# Mutating an antibody Fv against a NUDIX hydrolase

The starting design is an antibody Fv that sits on a NUDIX hydrolase from Bacteroidota, mainly through its heavy-chain loops. Every structure here, and every verdict on how a mutation affects binding, comes from computation rather than measurement.

Target sequence: MFNIRVYGILINENRQVLVSDEKIRGGFYTKFPGGGLEFGEGTRDCLAREFMEEMELKVQVGEHIYTTDFFQMSAFNPSHQIISIYYFTHALEEIKAPLRTIPFDFDESQLRKYEETNEIETFRFINWHEFNEDAVTLPIDKIVASMVKSR

Starting design: VH: QVQLVQSGAEVKKPGSSVKVSCKASGGSLSAGRSSWVRQAPGQGLEYLGWIRPFNDATKYNEKFKGRVTITADKSTSTAYMELSSLRSEDTAVYYCARSLKDKADNIYTLIYWGQGTMVTVSS VL: DVVMTQSPLSLPVTLGQPASISCRSSQSLLQSNGNANLYWFQQRPGQSPRRLIYKISNRFSGVPDRFSGSGSGTDFTLKISRVEAEDVGVYYCMQLDENPFTFGQGTKLEIK

Folding the sequences together gives this model.
Amino acid sequence: MFNIRVYGILINENRQVLVSDEKIRGGFYTKFPGGGLEFGEGTRDCLAREFMEEMELKVQVGEHIYTTDFFQMSAFNPSHQIISIYYFTHALEEIKAPLRTIPFDFDESQLRKYEETNEIETFRFINWHEFNEDAVTLPIDKIVASMVKSR
Amino acid sequence: QVQLVQSGAEVKKPGSSVKVSCKASGGSLSAGRSSWVRQAPGQGLEYLGWIRPFNDATKYNEKFKGRVTITADKSTSTAYMELSSLRSEDTAVYYCARSLKDKADNIYTLIYWGQGTMVTVSS
Amino acid sequence: DVVMTQSPLSLPVTLGQPASISCRSSQSLLQSNGNANLYWFQQRPGQSPRRLIYKISNRFSGVPDRFSGSGSGTDFTLKISRVEAEDVGVYYCMQLDENPFTFGQGTKLEIK
């Protein structure tokens, strides 16, 4: 089964990069915000939807950065082959979602939600000077982090 | 923790329309899908369709083509199902249900059901 | 449309004994990893449907461990290891792999 993933690189006015710290099925992952493409939407609409669902944040989807062109099995489902698509993304309003200052800083209500969903997330900004491939967990995200840092 | 509360029972004449509401409380309203299912008296369950409230994308059971319309109002956390050109065989309990996506595998799971709305179509 | 066929349609069971309900689809629901989007619901008399099992074999939170699901391809089974009085009701399988989503006819479980 194909699983098309769309992620956003949001860099604020202070050149800080938005990341998502996620607990998924027992594992801990720092990723870019985003998610899976669904029937009835384009990739840019998908990314806007994911930001609204995860952060209640209106965004404008900007320039395309990268689409994977090699075979990649999903880290979360070995029957899924993934295609990952990355865009620059710009907030159209103030970010009101709670932001953390340390990785994986889940509160009690989120940990309770995790018991039902097996996945939760928090968000934080990484200062530009600290941002590199080691700031993110999964191999495709590391590729994109290196591309973004080199621009 | 999400509760789905539906509008009250309705009695309708053949040829008219009915619009059933389903208000969600206790959860995120822009996420997931709102689905509609019906059950005629003494019969099994029949799927009508779904809406994704974020972008109003819909998918309908073709059996009801042209007669069913599903809408959503994100500001009030309410989904609606309207069935037109009613017939006596449309007499049923109409349920809303809400599904949420497992983001890692991109698969929806039906999680919550409303209490049902009885619609009676009789002359 | 994918037709879901349940058997039996009526299942009288002695309290404390096991029960088994079969569900068969008119086409394979199998994803490449054996992970079909196949559900089981319970509807107690006078109530709305209640979630039991998702993705063939996964119990929802709050569902007793006496309920189990299994199967693959076109053949799926719900088992209750020891039937209790509260288990009376109608059990439905449902597929969510192909639109329109479809239900089995239901299996009415009764205590004899």

Residues are numbered sequentially along each chain. The site is rich in glutamate: heavy-chain R33, R52 and K101 form salt bridges with target E38, and heavy-chain K103 pairs with target E54. Heavy-chain D102 and D105 meet the basic target R25.

Each trial mutates the best design so far, called the template, and is compared with it.

## Trial 1: heavy-chain R52E and F54L

Heavy-chain R52E reverses a charge paired with target E38, while F54L removes a ring resting against target R49 and M52. The variant is predicted to bind much more weakly, and the template stays.

No reliable pose emerges. Repulsion between the new glutamate and target E38 is a likely cause, although the two mutations' effects cannot be separated.

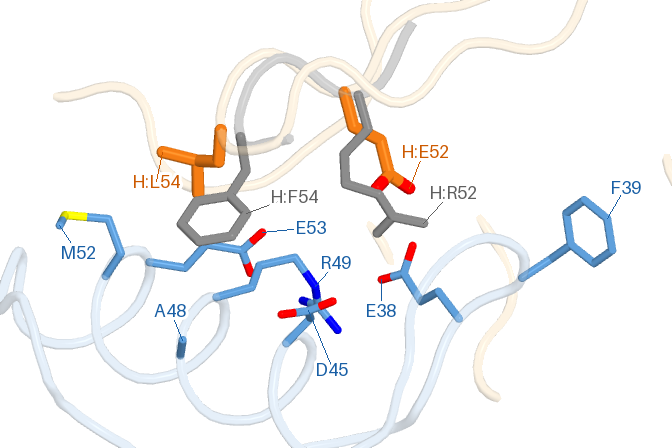
Heavy-chain R52E and F54L near target E38, R49 and M52, with old side chains gray, new ones orange and target residues blue. In every panel, a dashed line is a polar contact in that particular model; the discussion ignores those that don't recur across predictions.

## Trial 2: heavy-chain S30E

Heavy-chain S30E replaces a serine that grazes target M52 and E53. It is expected to reduce affinity sharply and is dropped.

The Fv can no longer be placed with confidence. A longer, negative side chain probably sits poorly beside target E53.

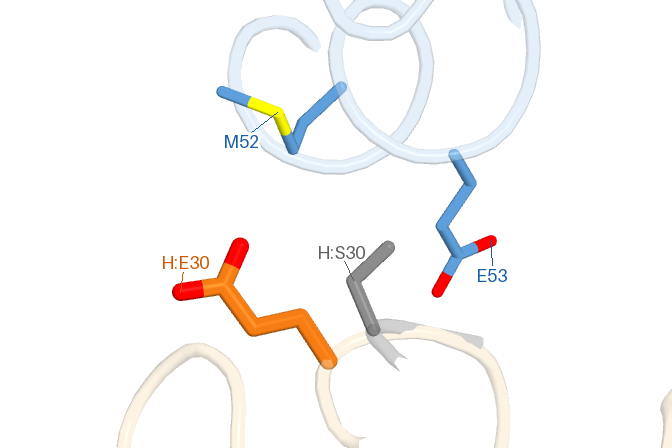
Heavy-chain S30E beside target M52 and E53.

## Trial 3: heavy-chain Y108F

Heavy-chain Y108F takes the hydroxyl off a tyrosine that lies against target E38 and hydrogen-bonds to it. The mutation is predicted to be beneficial and enters the template.

The ring keeps its contact without the hydrogen bond. Target E38 already has charged partners, so the hydroxyl may not have repaid the cost of shedding its water.

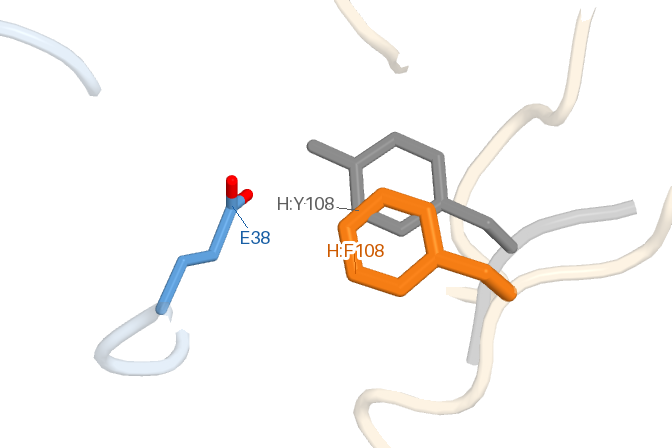
Heavy-chain Y108F beside target E38.

## Trial 4: heavy-chain F54L and K103H

Heavy-chain F54L changes the residue against target R49 and M52. Heavy-chain K103H replaces a lysine whose side chain pairs with target E54 and whose backbone hydrogen-bonds to target R5 and E119. Together they are expected to hurt, and neither is kept.

Leucine retains both contacts and reaches target E53. Histidine preserves the backbone bonds but loses the salt bridge, plausibly because it is shorter and mostly uncharged. That loss may explain the result, though leucine could contribute.

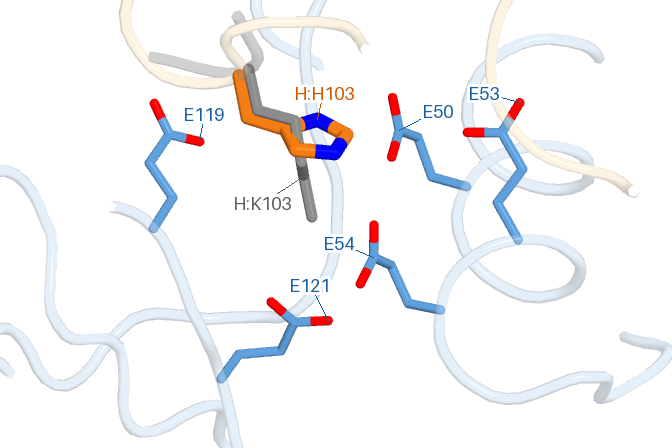
Heavy-chain K103H among target E50, E53, E54, E119 and E121.

## Trial 5: light-chain F60Y

Light-chain F60Y adds a hydroxyl to a CDR-L2 residue with no lasting target contact. This is computed to be unfavorable, so phenylalanine stays.

Tyrosine makes no lasting contact either. Heavy-chain K101 loses its close packing against target E38, but the contacts offer no clear explanation.

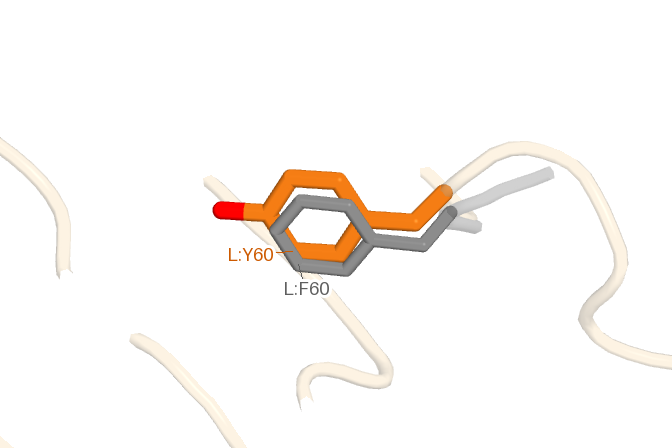
Light-chain F60Y, with no target residue close enough to draw.

## Trial 6: heavy-chain K101Y and I107N

Heavy-chain K101Y replaces a CDR-H3 lysine that pairs with target E38 and E50 and hydrogen-bonds to the backbone of target G36. Heavy-chain I107N alters a residue without persistent target contacts. The pair is predicted to be strongly deleterious and is discarded.

The resulting pose is uncertain. Tyrosine presumably cannot replace a positive charge between two glutamates, and asparagine might also disturb the loop.

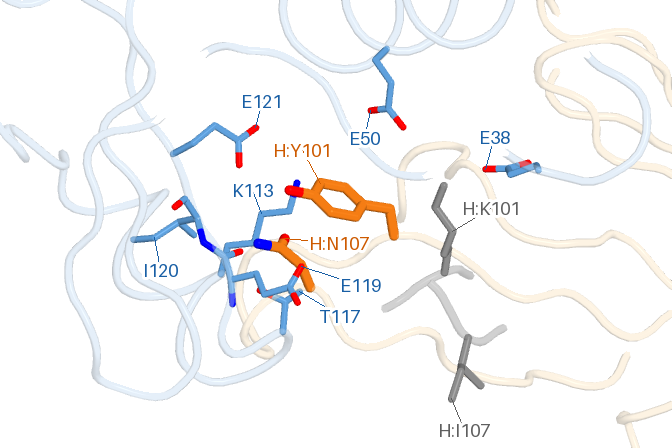
Heavy-chain K101Y and I107N with target E38, E50, E119 and E121.

## Trial 7: heavy-chain F54Q and A104W

Heavy-chain F54Q makes the residue against target R49 and M52 polar. Heavy-chain A104W enlarges an alanine that touches target F76 and bonds through its backbone to target N3 and E119. These mutations are expected to hurt badly, leaving the template unchanged.

There is no dependable pose to inspect. Glutamine may give up hydrophobic contact, tryptophan may crowd its site, or both.

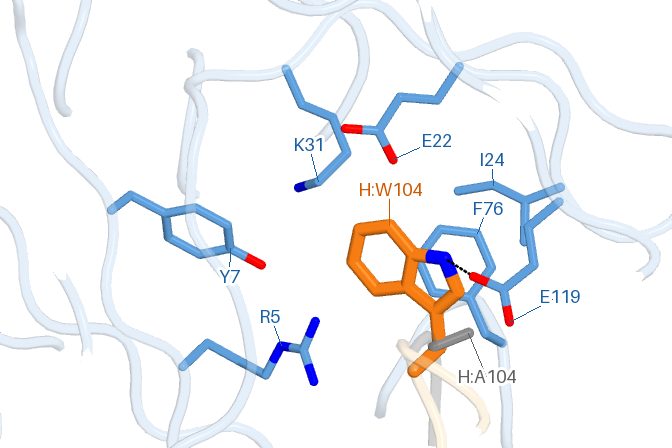
Heavy-chain A104W among target R5, I24, F76 and E119.

## Trial 8: heavy-chain A31V and light-chain N33M

Heavy-chain A31V enlarges a side chain touching target E53, and light-chain N33M replaces one that skims target P78. The variant is predicted to bind more tightly and becomes the template.

Both residues keep the same contacts. Extra nonpolar surface may improve the fit, but neither mutation can be credited alone.

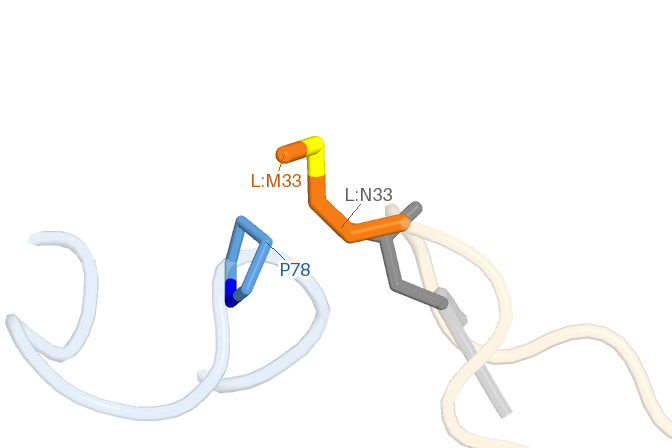
Light-chain N33M near target P78.

## Trial 9: heavy-chain A104I and light-chain Q31V

Heavy-chain A104I replaces the alanine that contacts target F76 and hydrogen-bonds to target E119. Light-chain Q31V removes a glutamine brushing target N77, S79 and H80. The combination is predicted to be neutral and is not carried forward.

Isoleucine contacts target I24, R25 and F76, and its backbone bonds to target N3 instead of E119. Valine has no regular partner. Gains and losses may cancel, or each may matter little.

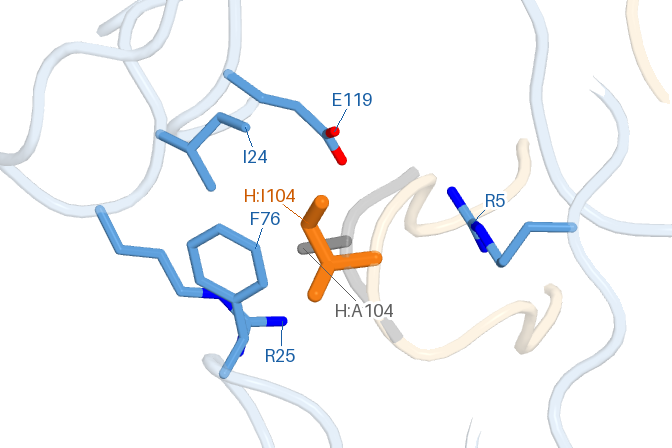
Heavy-chain A104I with target I24, R25, F76 and E119.

## Trial 10: heavy-chain W50Y and A57P

In CDR-H2, heavy-chain W50Y shrinks a ring lying against target F39, and heavy-chain A57P replaces an alanine against target G40. The pair is expected to reduce affinity, so the template stands.

Both contacts vanish, as do hydrogen bonds from heavy-chain R52 and N55 to the backbone of target F39 and G40. The smaller ring or proline's constrained backbone may shift the loop.

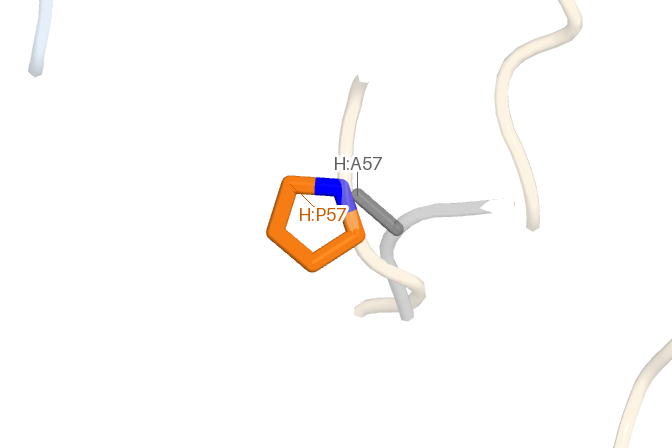
Heavy-chain A57P, with no target residue near enough to show.

## Trial 11: heavy-chain G32H and A57V

Heavy-chain G32H adds a side chain where glycine only grazes target E53, while heavy-chain A57V enlarges the alanine against target G40. The change is computed to be favorable, and both mutations join the template.

Histidine now rests against target E53, and valine keeps its contact. Nearby, heavy-chain V31, R52 and F54 gain contacts with target M52, R49 and A48, respectively, although heavy-chain A104 loses its bond to target E119. The pair seems to seat two loops more snugly along the target helix.

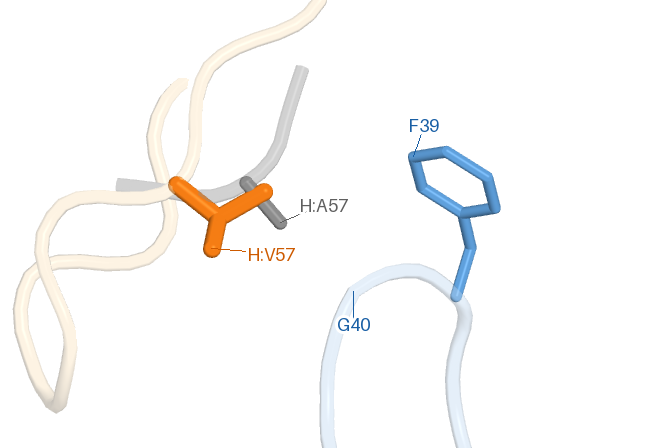
Heavy-chain A57V beside target F39 and G40.

## Trial 12: heavy-chain K101H and D102F

Heavy-chain K101H replaces the lysine held by target G36, E38 and E50. Heavy-chain D102F removes an aspartate paired with target R25 but close to the like-charged target E119. This variant is predicted to bind far more weakly and is set aside.

Histidine makes only glancing contacts, and phenylalanine lies against target T117. Losing the salt bridges at both positions probably outweighs any relief from repulsion.

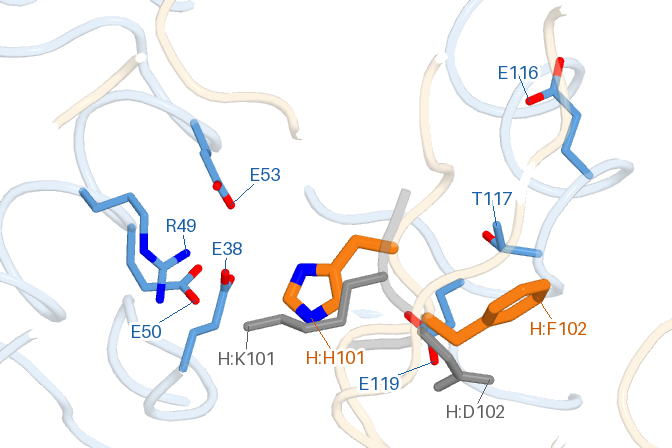
Heavy-chain K101H and D102F with target E38, E50, T117 and E119.

## Trial 13: heavy-chain S28N and light-chain N35E

Heavy-chain S28N and light-chain N35E change residues in faint contact with target E56 and N77, respectively. Affinity is expected to stay about the same, and the template is retained.

The new asparagine settles against target E56, while the glutamate finds no stable partner. Heavy-chain D105 gains a hydrogen bond to target N77, and heavy-chain W50 loses contact with target F39, changes that may offset each other.

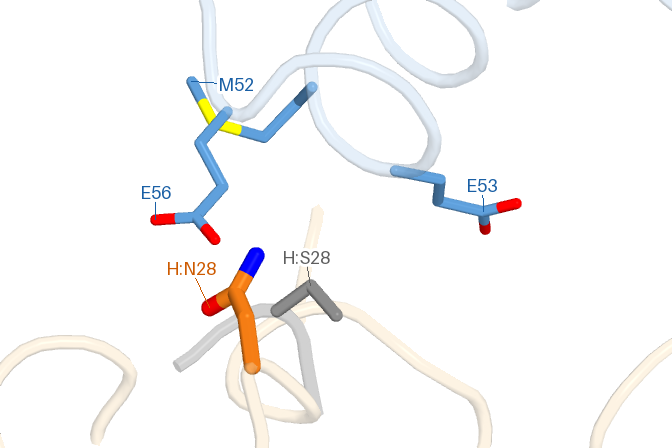
Heavy-chain S28N near target M52, E53 and E56.

## Trial 14: light-chain N35E

Light-chain N35E alone replaces the asparagine skimming target N77. It is predicted to be neutral and is not adopted.

The glutamate brushes target R25 without forming a salt bridge. Neighboring light-chain residues gain contacts with target N77, P78 and S79, while heavy-chain K103 loses a salt bridge to target E121. This peripheral position appears to tolerate an acid.

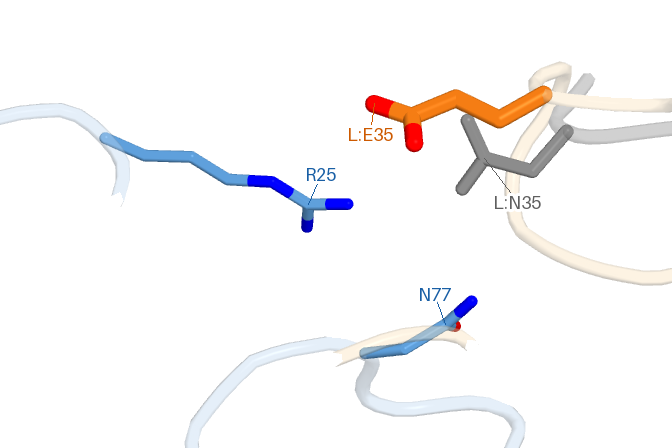
Light-chain N35E near target R25 and N77.

## The final design

The best design comes from trial 11 and carries heavy-chain A31V, G32H, A57V and Y108F with light-chain N33M. It is predicted to bind much more tightly than the starting design, with moderate confidence in the modelled interface.

Final design: VH: QVQLVQSGAEVKKPGSSVKVSCKASGGSLSVHRSSWVRQAPGQGLEYLGWIRPFNDVTKYNEKFKGRVTITADKSTSTAYMELSSLRSEDTAVYYCARSLKDKADNIFTLIYWGQGTMVTVSS VL: DVVMTQSPLSLPVTLGQPASISCRSSQSLLQSMGNANLYWFQQRPGQSPRRLIYKISNRFSGVPDRFSGSGSGTDFTLKISRVEAEDVGVYYCMQLDENPFTFGQGTKLEIK

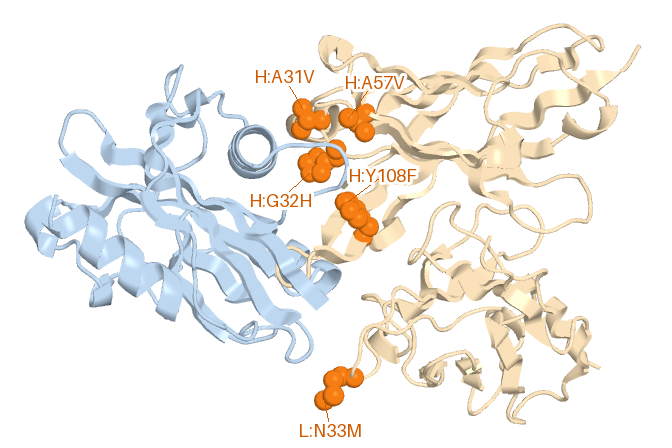
The final complex, with the target pale blue, the binder pale orange and side chains that differ from the start as orange spheres.

## What this target wants from a binder

The predictions favor long, positive side chains facing the target's glutamates: heavy-chain R52 at target E38, heavy-chain K101 between target E38 and E50, and heavy-chain K103 at target E54 and E121. Heavy-chain D102 and D105 supply acids for target R25. Every variant that replaces one of these charges is computed to be unfavorable, though each carries two mutations.

Around these charges, the predictions favor close, largely nonpolar contact. Phenylalanine is preferred to tyrosine at heavy-chain 108, the only gain traced to a single mutation. Paired mutations support heavy-chain V31, H32 and F54 along the target helix, and heavy-chain W50 and V57 against target F39 and G40. Heavy-chain 104 appears to accept alanine or isoleucine. The light chain is more peripheral, yet phenylalanine is preferred to tyrosine at its position 60.

The predictions argue against glutamate at heavy-chain 30 and, less directly, against glutamate at heavy-chain 52, glutamine at 54, proline at 57 and tryptophan at 104. They favor preserving the salt bridges while filling nearby space with modestly larger, uncharged side chains.